# A minibinder against a virulence factor domain-containing protein

The target is a virulence factor domain-containing protein from Pseudomonadota, and the sequence shown may be one domain of it.

Target sequence: MPQKIVVYWRDIPSQIIIKRGRNKGKWVLSDRFQKAIDRAAMKAGKAGTDDYVAEWRRVTTECENSDDIQAQAEQEANQYEADYSDTRLKDLVKQGGLEQADA

Starting binder, 91 residues: SLLERAKAATSRKEKERLIDQLAYQFFLEIKPMFPRELEKILNADEEEEVEVSQEEADRRLRELQEEMLKMVAKQKQIIKELEEEAAKLDQ

The predicted pose of the binder on its target:
């Protein structure tokens, strides 16, 4: 069963992995995502290094089969690039990397 | 070193400036280490020639985080002690 793994720091995505058994495709999101992570972590000041280390997480879901899982990873990543506008990332940074998930 | 200079400073203003620089240097030391180690977890299937379950990968991520937080705790203690010293200067 193919799996999609998204690596996040808090609620900011960083890379997409499509895994089928031991085979995988992966795509690292563009630099603006890592810059947002850095900025959000540093907003806590000297405590930001704790958060930077502690708040990485992996989210695994089932995904469709594909003959080309590397292309699939890129296609998934392109959706994240579109969904996370510069404005959305700027808001995430202001919120310390957190979406308002409970509402 | 930046640490040695921050320890030796006798002006509160200069010491606080060096402490801020040291804290940023500490972050820059941690910043590249974590992605490097995380990549090993993400690539473990290929390196170990067996499938690594998502539960095991999550467990390894937790272990990495715990280990690196011990390093961060040592750094934070250094910064805390320097800040306490700086607060006593120019009094």
């Amino acid at each position: 069963m193919p799996q999609k793994i998204v690596v996040y720091w808090r609620d900011i995505p960083s890379q997409i992995i499509i895994k089928r058994g031991r085979n995988k495709g992966k795509w690292v999101l563009s630099d603006r995502f890592q810059k947002a992570i850095d900025r959000a972590a540093m907003k806590a000041g000297k405590a930001g290094t704790d958060d930077y280390v502690a708040e990485w997480r992996r989210v695994t879901t089932e995904c469709e089969n594909s003959d080309d899982i590397q292309a699939q990873a890129e296609q998934e990543a392109n959706q994240y690039e579109a969904d996370y506008s510069d404005t959305r990332l700027k808001d995430l940074v202001k919120q310390g990397g957190l979406e308002q998930a409970d509402a | 070193s930046l640490l040695e200079r921050a320890k030796a400073a006798t002006s509160r203003k200069e010491k606080e400036r060096l402490i801020d620089q040291l804290a940023y240097q500490f972050f820059l030391e941690i910043k590249p280490m974590f992605p490097r180690e995380l990549e090993k977890i993400l690539n473990a299937d290929e390196e170990e020639e067996v499938e690594v379950s998502q539960e095991e990968a999550d467990r390894r991520l937790r272990e990495l985080q715990e280990e690196m937080l011990k390093m961060v705790a040592k750094q934070k203690q250094i910064i805390k002690e320097l800040e306490e010293e700086a607060a006593k200067l120019d009094q």

The target's site has a helical part, where Met42, Thr49, Tyr52 and Val53 offer packing surface beside the acidic Asp38 and Asp50. The other part consists of strands and loops rich in basic residues, including Lys19, Arg22, Lys24 and Arg58. The binder meets them with its second and third helices and the connecting loop.

All structures and binding outcomes here are computed, and none has been measured. Each round makes one or more replacements in the baseline, the best design so far.

## The strands and the binder's loop

Round 1 changes the binder's Gln54 to Asp, early in the third helix. The complex is predicted to show unchanged binding. Gln54 packs against target Ile5 and Thr60 and hydrogen-bonds to Arg58. Asp gives up Ile5 but forms a salt bridge with Arg58 and a hydrogen bond to Thr60. The trade appears even, and Gln stays.

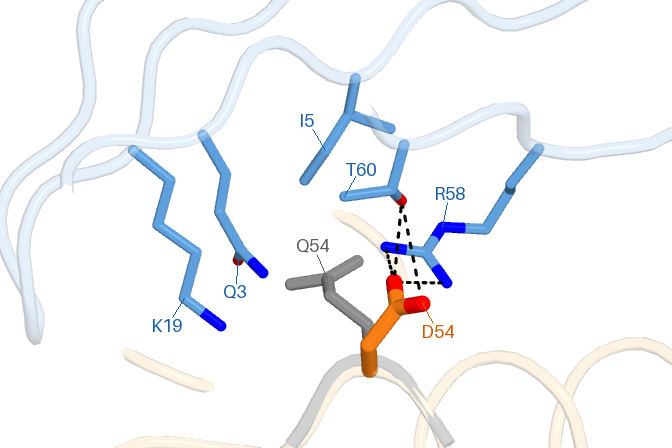
Gln54 to Asp near target Ile5, Arg58 and Thr60, with the old side chain gray, the new one orange and target residues blue. Here and below, any dashes link polar atoms that lie close in one sampled model; only those that persist from model to model count as bonds in the text.

Round 2 takes Gln54 to Tyr. In silico, affinity declines relative to the baseline. Tyr packs against and hydrogen-bonds to target Gln3, abandoning Ile5, Arg58 and Thr60, while binder Leu61 loses target Arg57. The ring probably cannot sit where a smaller polar group reaches Arg58, and it is dropped.

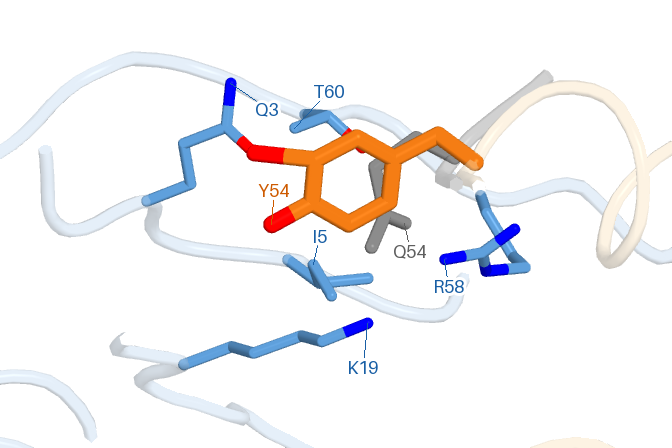
Gln54 to Tyr, with target Gln3, Arg58 and Thr60.

Round 3 changes Glu51 to Asp in the binder's loop. The resulting complex is expected to be no different in strength. Glu51 rests against target Gly21, whereas the shorter acid pairs with target Lys19. A salt bridge at such a peripheral position may be worth little against competing water, so the starting design remains the baseline.

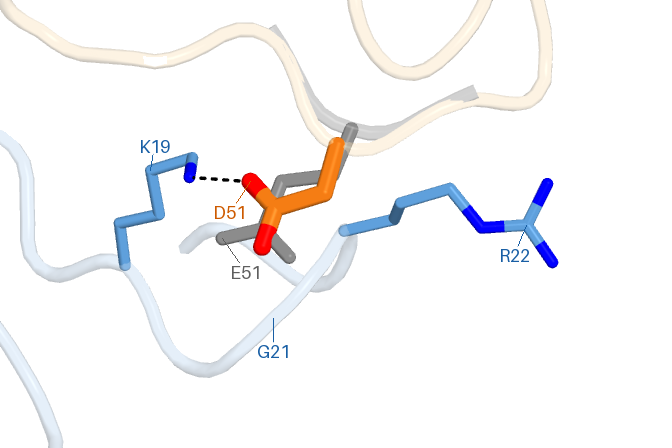
Glu51 to Asp, with target Lys19, Gly21 and Arg22.

## The helical face and its surroundings

Round 4 takes Lys31 to Met in the second helix, and the complex shows improved binding in the prediction. Lys31 packs and forms a salt bridge with target Asp38, and has a backbone hydrogen bond to target Tyr52. Met loses the salt bridge, keeps the rest and adds packing on Tyr52, while binder Phe26 reaches target Thr49. Nonpolar contact with the ring plausibly outweighs the lost charge pair in this setting. Met31 enters the baseline.

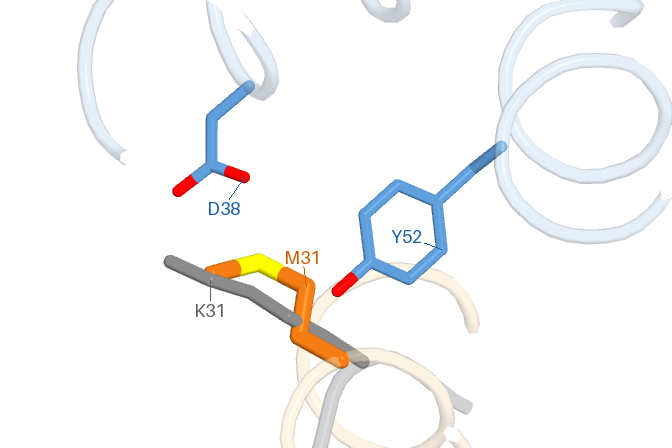
Lys31 to Met, with target Asp38 and Tyr52.

Round 5 changes Gln54 to Asn. Computed affinity is on par with the baseline. The shorter amide still hydrogen-bonds to target Arg58 and packs on Thr60, and its contact with Gln3 becomes a hydrogen bond. Gln is kept, though any modest polar side chain that reaches Arg58 seems to serve.

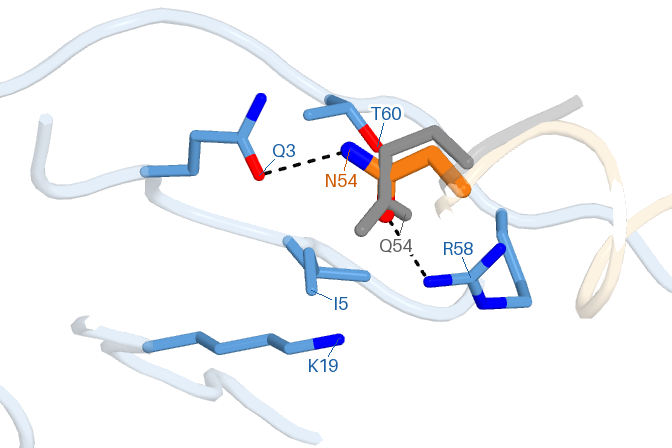
Gln54 to Asn, with target Gln3, Arg58 and Thr60.

Round 6 takes Leu69 to Ile in the third helix, giving a complex that is predicted to be looser. Leu69 spans target Asp50, Val53 and Ala54, but Ile touches only Val53. The two are isomers, yet Ile branches next to the backbone and presumably cannot spread over the same surface. Leu stays.

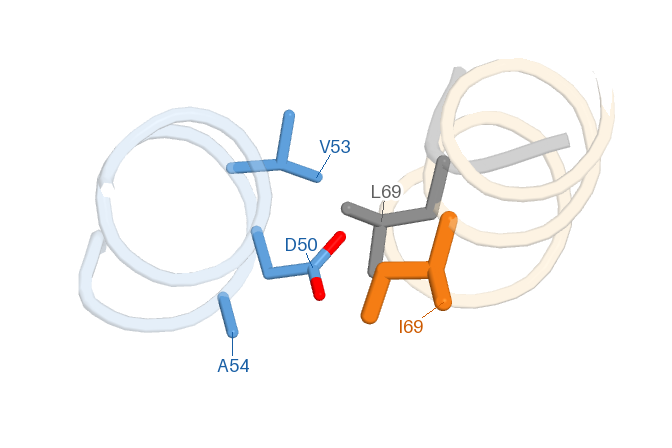
Leu69 to Ile, with target Asp50, Val53 and Ala54.

## The loop edge and the acidic patch

Round 7 changes the binder's Val50 to Phe, after which modelled binding is unchanged. Both side chains merely graze target Arg22. The added bulk apparently finds nothing to fill beside this loop and is not retained.

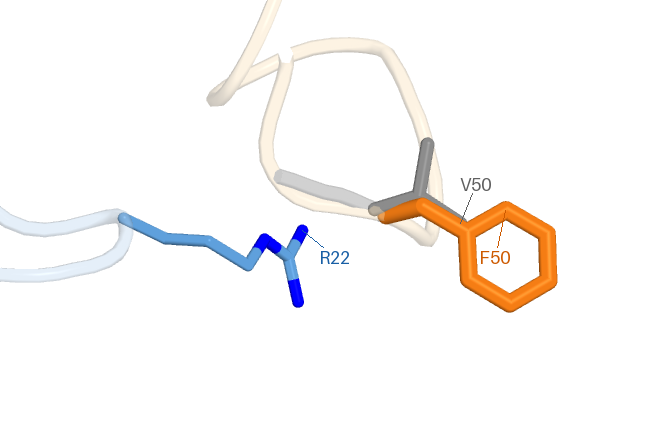
Val50 to Phe, beside target Arg22.

Round 8 reverses a charge in the third helix, Lys76 to Glu. In silico, affinity falls below the baseline's. Lys76 packs against target Asp50 and forms a salt bridge with it, whereas Glu brings a negative charge close to that acid. Attraction turned to repulsion is the likely cause, and Lys is kept.

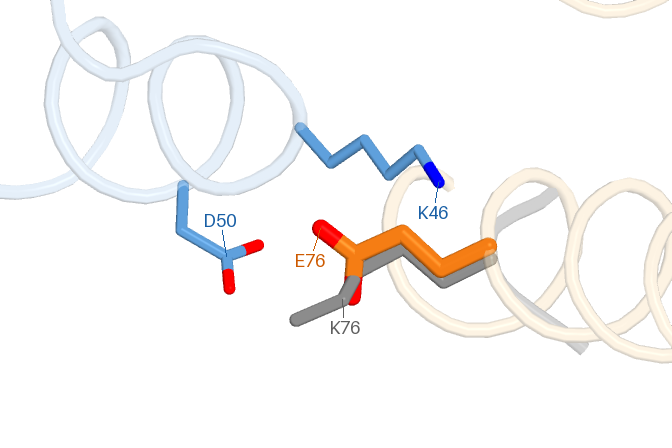
Lys76 to Glu, with target Lys46 and Asp50.

Round 9 takes Val50 to Glu. The complex is expected to be about as tight as the baseline's. Where Val scarcely meets target Arg22, Glu50 gains a backbone hydrogen bond to it, as do binder Asp45 and Glu48, but no salt bridge forms. Position 50 seems indifferent to its side chain, and Val remains.

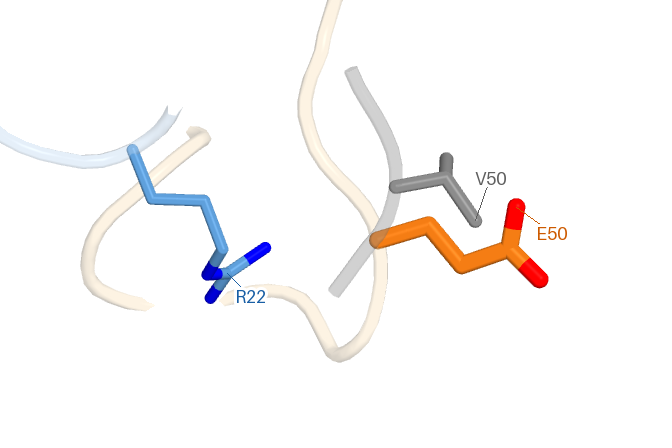
Val50 to Glu, beside target Arg22.

## Along the binder's two helices

Round 10 changes Tyr24 to His in the second helix, with no predicted change in binding. Tyr24 packs on target Met42, which the smaller ring only brushes. Binder Met31 now touches Met42 and may compensate. The baseline stands.

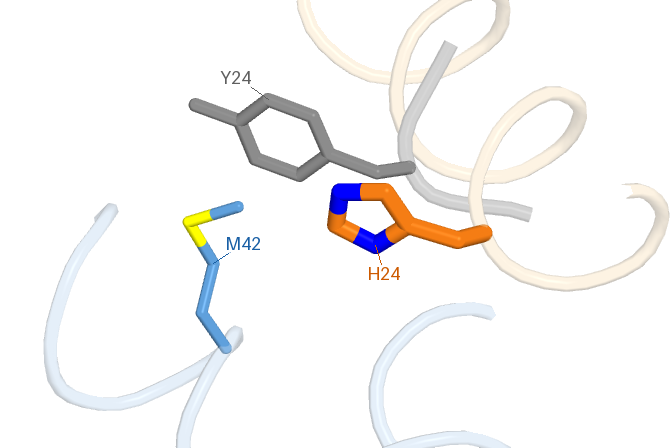
Tyr24 to His, beside target Met42.

Round 11 combines Tyr24 to Lys, Ala57 to Gln, Val72 to Arg and Glu83 to Ala. Computed affinity declines steeply. Lys24 largely leaves target Met42, and Ala83 loses the salt bridge to target Lys46. Arg72 trades packing on target Thr49 and Asp50 for a salt bridge with Asp50, while Gln57 gains a hydrogen bond and packing at target Arg58. Binder Phe26 and Ile30 also lose Thr49. Uncovering that threonine may be costly, but no single replacement can be blamed, and all are discarded.

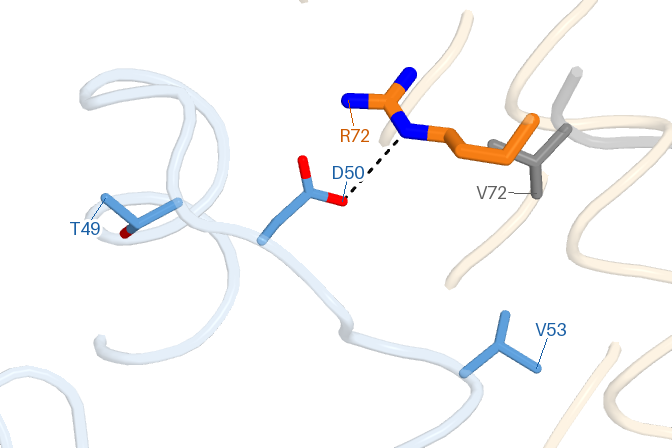
Val72 to Arg, with target Thr49, Asp50 and Val53.

Round 12 takes Leu61 to Lys in the third helix. The complex is predicted to be far looser. Leu61 lies against target Arg57 and Arg58, whose side chains have nonpolar stems and positive tips. The Lys variant yields no reliable binding arrangement, so its contacts cannot be read, although repulsion from the arginines is a reasonable guess. Leu stays.

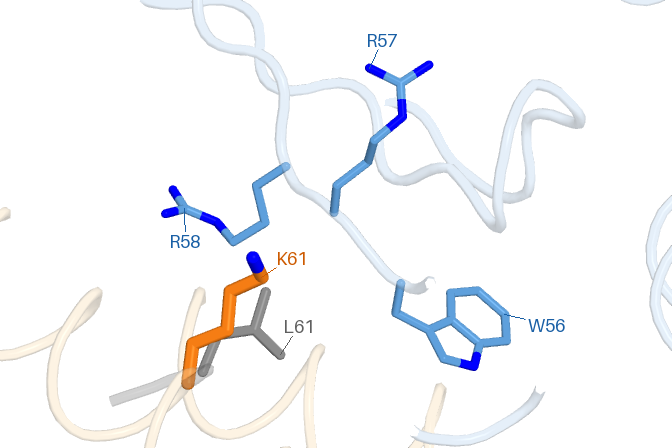
Leu61 to Lys, laid onto the baseline's pose beside target Trp56, Arg57 and Arg58.

Round 13 combines Tyr24 to Met, Phe26 to Trp, Leu61 to Ala and Leu69 to Gln. Modelled binding is severely impaired. Met24 keeps target Met42 and adds Lys46, but Trp26 loses target Thr49, as do binder Ile30 and Val72. Ala61 leaves target Arg57 and hardly reaches Arg58, and Gln69, like Ile before it, misses target Asp50. Packing thins in several places at once, so the cost cannot be apportioned. None is carried forward.

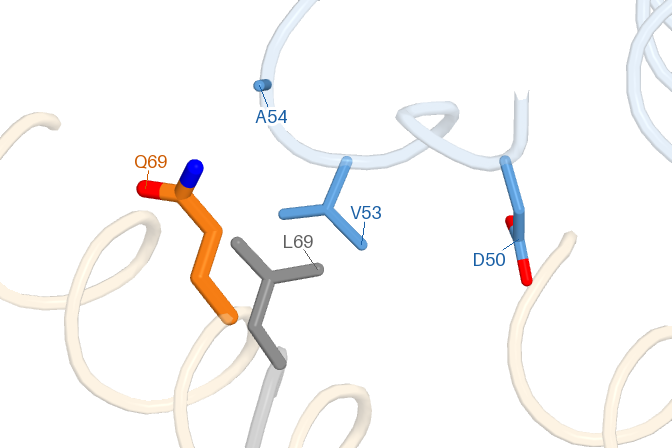
Leu69 to Gln, with target Asp50, Val53 and Ala54.

## Backbone geometry at the interface

Round 14 changes Val52 to Gln in the binder's loop. In silico, affinity matches the baseline. Both residues make the same backbone hydrogen bond to target Lys19, which probably explains why the side chain matters little. Val is retained.

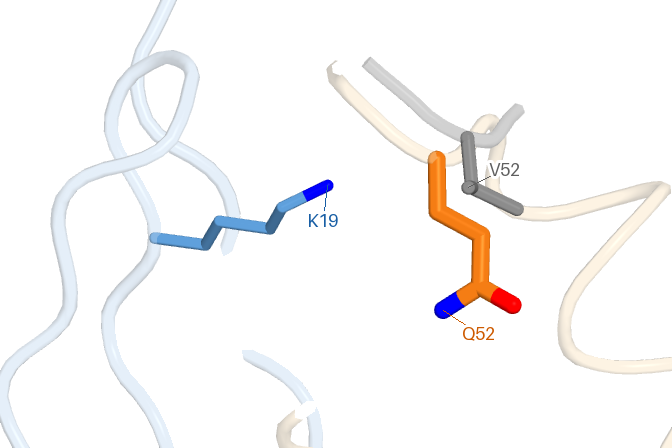
Val52 to Gln, beside target Lys19.

Round 15 takes Ala57 to Pro in the third helix, and the complex is expected to be looser. Ala57 only skims target Arg58, while Pro packs against it, so the contacts do not explain the loss. Proline lacks a backbone NH and may disturb this helix. Ala stays.

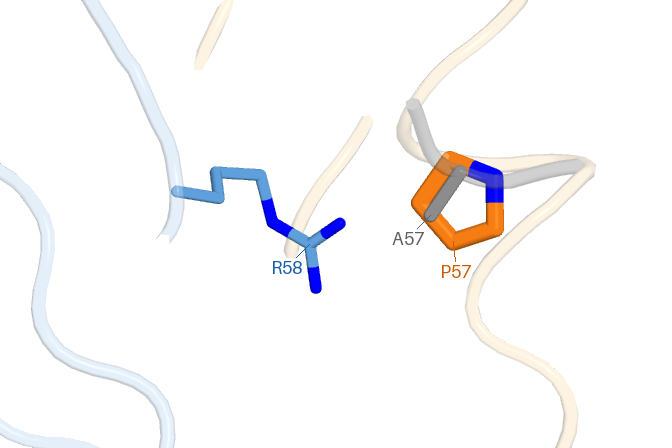
Ala57 to Pro, beside target Arg58.

Round 16 changes Pro35 to Gln in the second helix. The complex is predicted to show improved binding. Pro35 makes only glancing contact with target Tyr52, whereas Gln hydrogen-bonds to it and packs on target Trp56. Binder Phe34 also gains Tyr52, though Met31 loses its backbone bond there. A longer side chain with a polar tip appears to suit this aromatic pair, and removing proline may also relax the helix. Gln35 joins Met31 in the baseline.

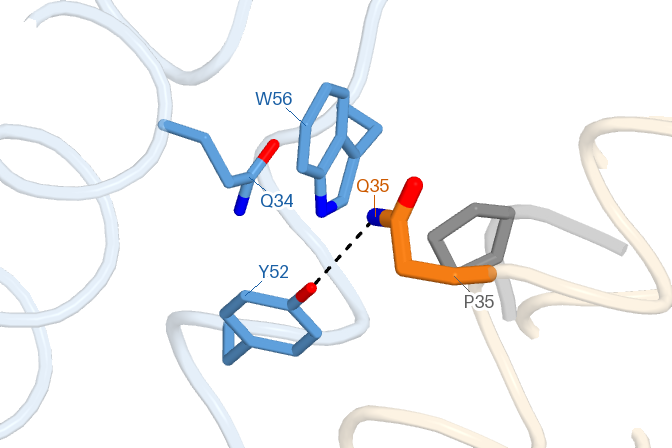
Pro35 to Gln, with target Gln34, Tyr52 and Trp56.

Round 17 takes Val72 to Pro. Computed affinity declines relative to the new baseline. Val72 packs on target Thr49 and Asp50, and Pro keeps no steady contact. Lost packing and strain in the middle of the third helix could both contribute, so Val remains.

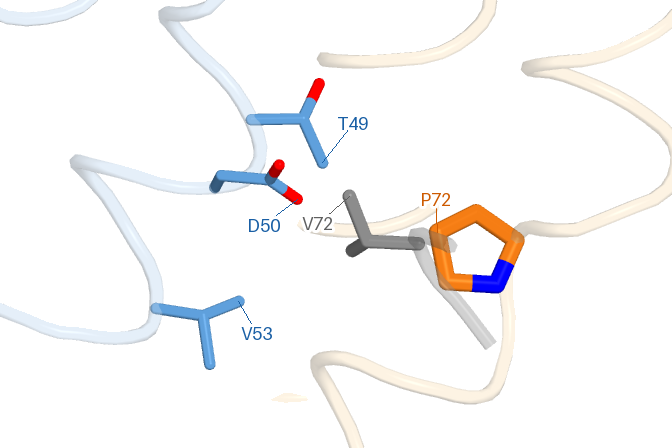
Val72 to Pro, with target Thr49, Asp50 and Val53.

## Around the target's Arg58 and Asp38

Round 18 tries Leu61 to Lys on the baseline containing Gln35. The complex is again predicted to be far looser. The packing of Leu61 on target Arg57 and Arg58 gives way to a model with no dependable placement of the binder. Gln35 evidently does not offset the replacement, which is rejected.

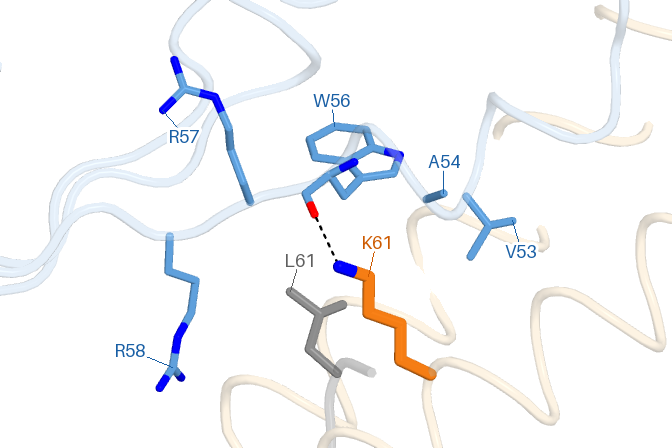
Leu61 to Lys, with target Trp56, Arg57 and Arg58.

Round 19 combines Met31 to Lys, Pro32 to Ala, Met33 to Ile and Gln54 to Asp. Predicted binding improves. Lys31 gives up target Met42 but restores the salt bridge to Asp38, adds Gln34 and now packs on Tyr52, as Met did. Asp54 again exchanges target Ile5 for a salt bridge with Arg58 and a hydrogen bond to Thr60. Binder Ala57 now packs on Arg58, and Leu61 no longer does.

Positions 32 and 33 have no steady target contact before or after, though losing another proline may steady the second helix. Earlier, Asp54 alone was neutral and Met31 outperformed Lys, so the gain may depend on context or on these non-contacting residues. No single replacement can be credited, and all four are kept.

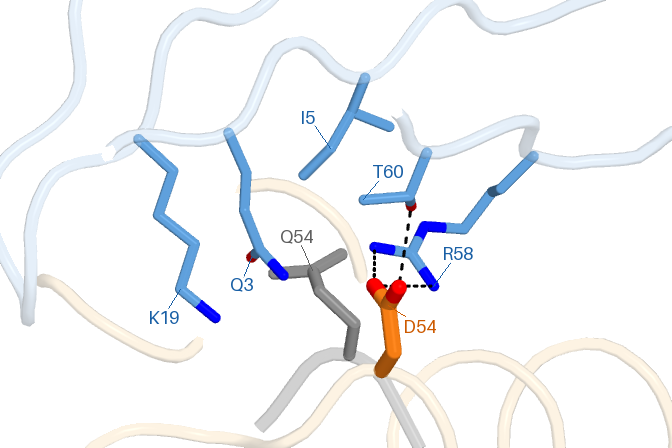
Gln54 to Asp, with target Ile5, Arg58 and Thr60.

## What the target wants from a binder

The design from round 19 is the best overall, with a confidently modelled interface and far better predicted binding than the start. It differs from the start by Ala32, Ile33, Gln35 and Asp54.

Final binder: SLLERAKAATSRKEKERLIDQLAYQFFLEIKAIFQRELEKILNADEEEEVEVSDEEADRRLRELQEEMLKMVAKQKQIIKELEEEAAKLDQ

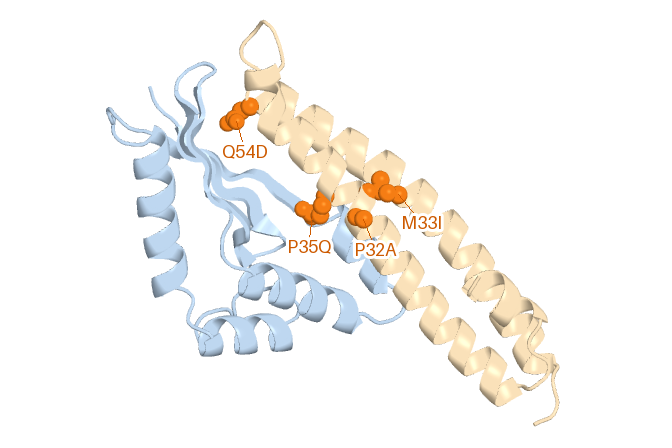
The whole final complex, with the target pale blue, the binder pale orange and side chains that differ from the start as orange spheres.

On the target's helical face, the predictions favor close nonpolar packing, with binder Leu69 over target Asp50 and Val53, and Val72 over Thr49 and Asp50. Binder Phe27, Ile30 and Phe34 also cover this face, and Gln65 hydrogen-bonds to the target's backbone, although these were never varied. Target Tyr52 appears to favor a long side chain at binder position 31, either Met or Lys depending on its neighbours, and Gln at 35, which also reaches target Trp56.

Among the charged residues, the predictions favor Lys at binder position 76 opposite target Asp50, and Gln, Asn or Asp at 54 beside target Arg58. Leu remains the preferred residue at 61, despite its lack of steady contact in the final model. Binder loop positions 50 to 52 tolerate the replacements tried, and extra polar contacts there bring no predicted gain.

The choices to avoid, on these predictions, are Lys at 61, Glu at 76, Tyr at 54, Ile at 69, and proline at 57 or 72 in the binder's third helix.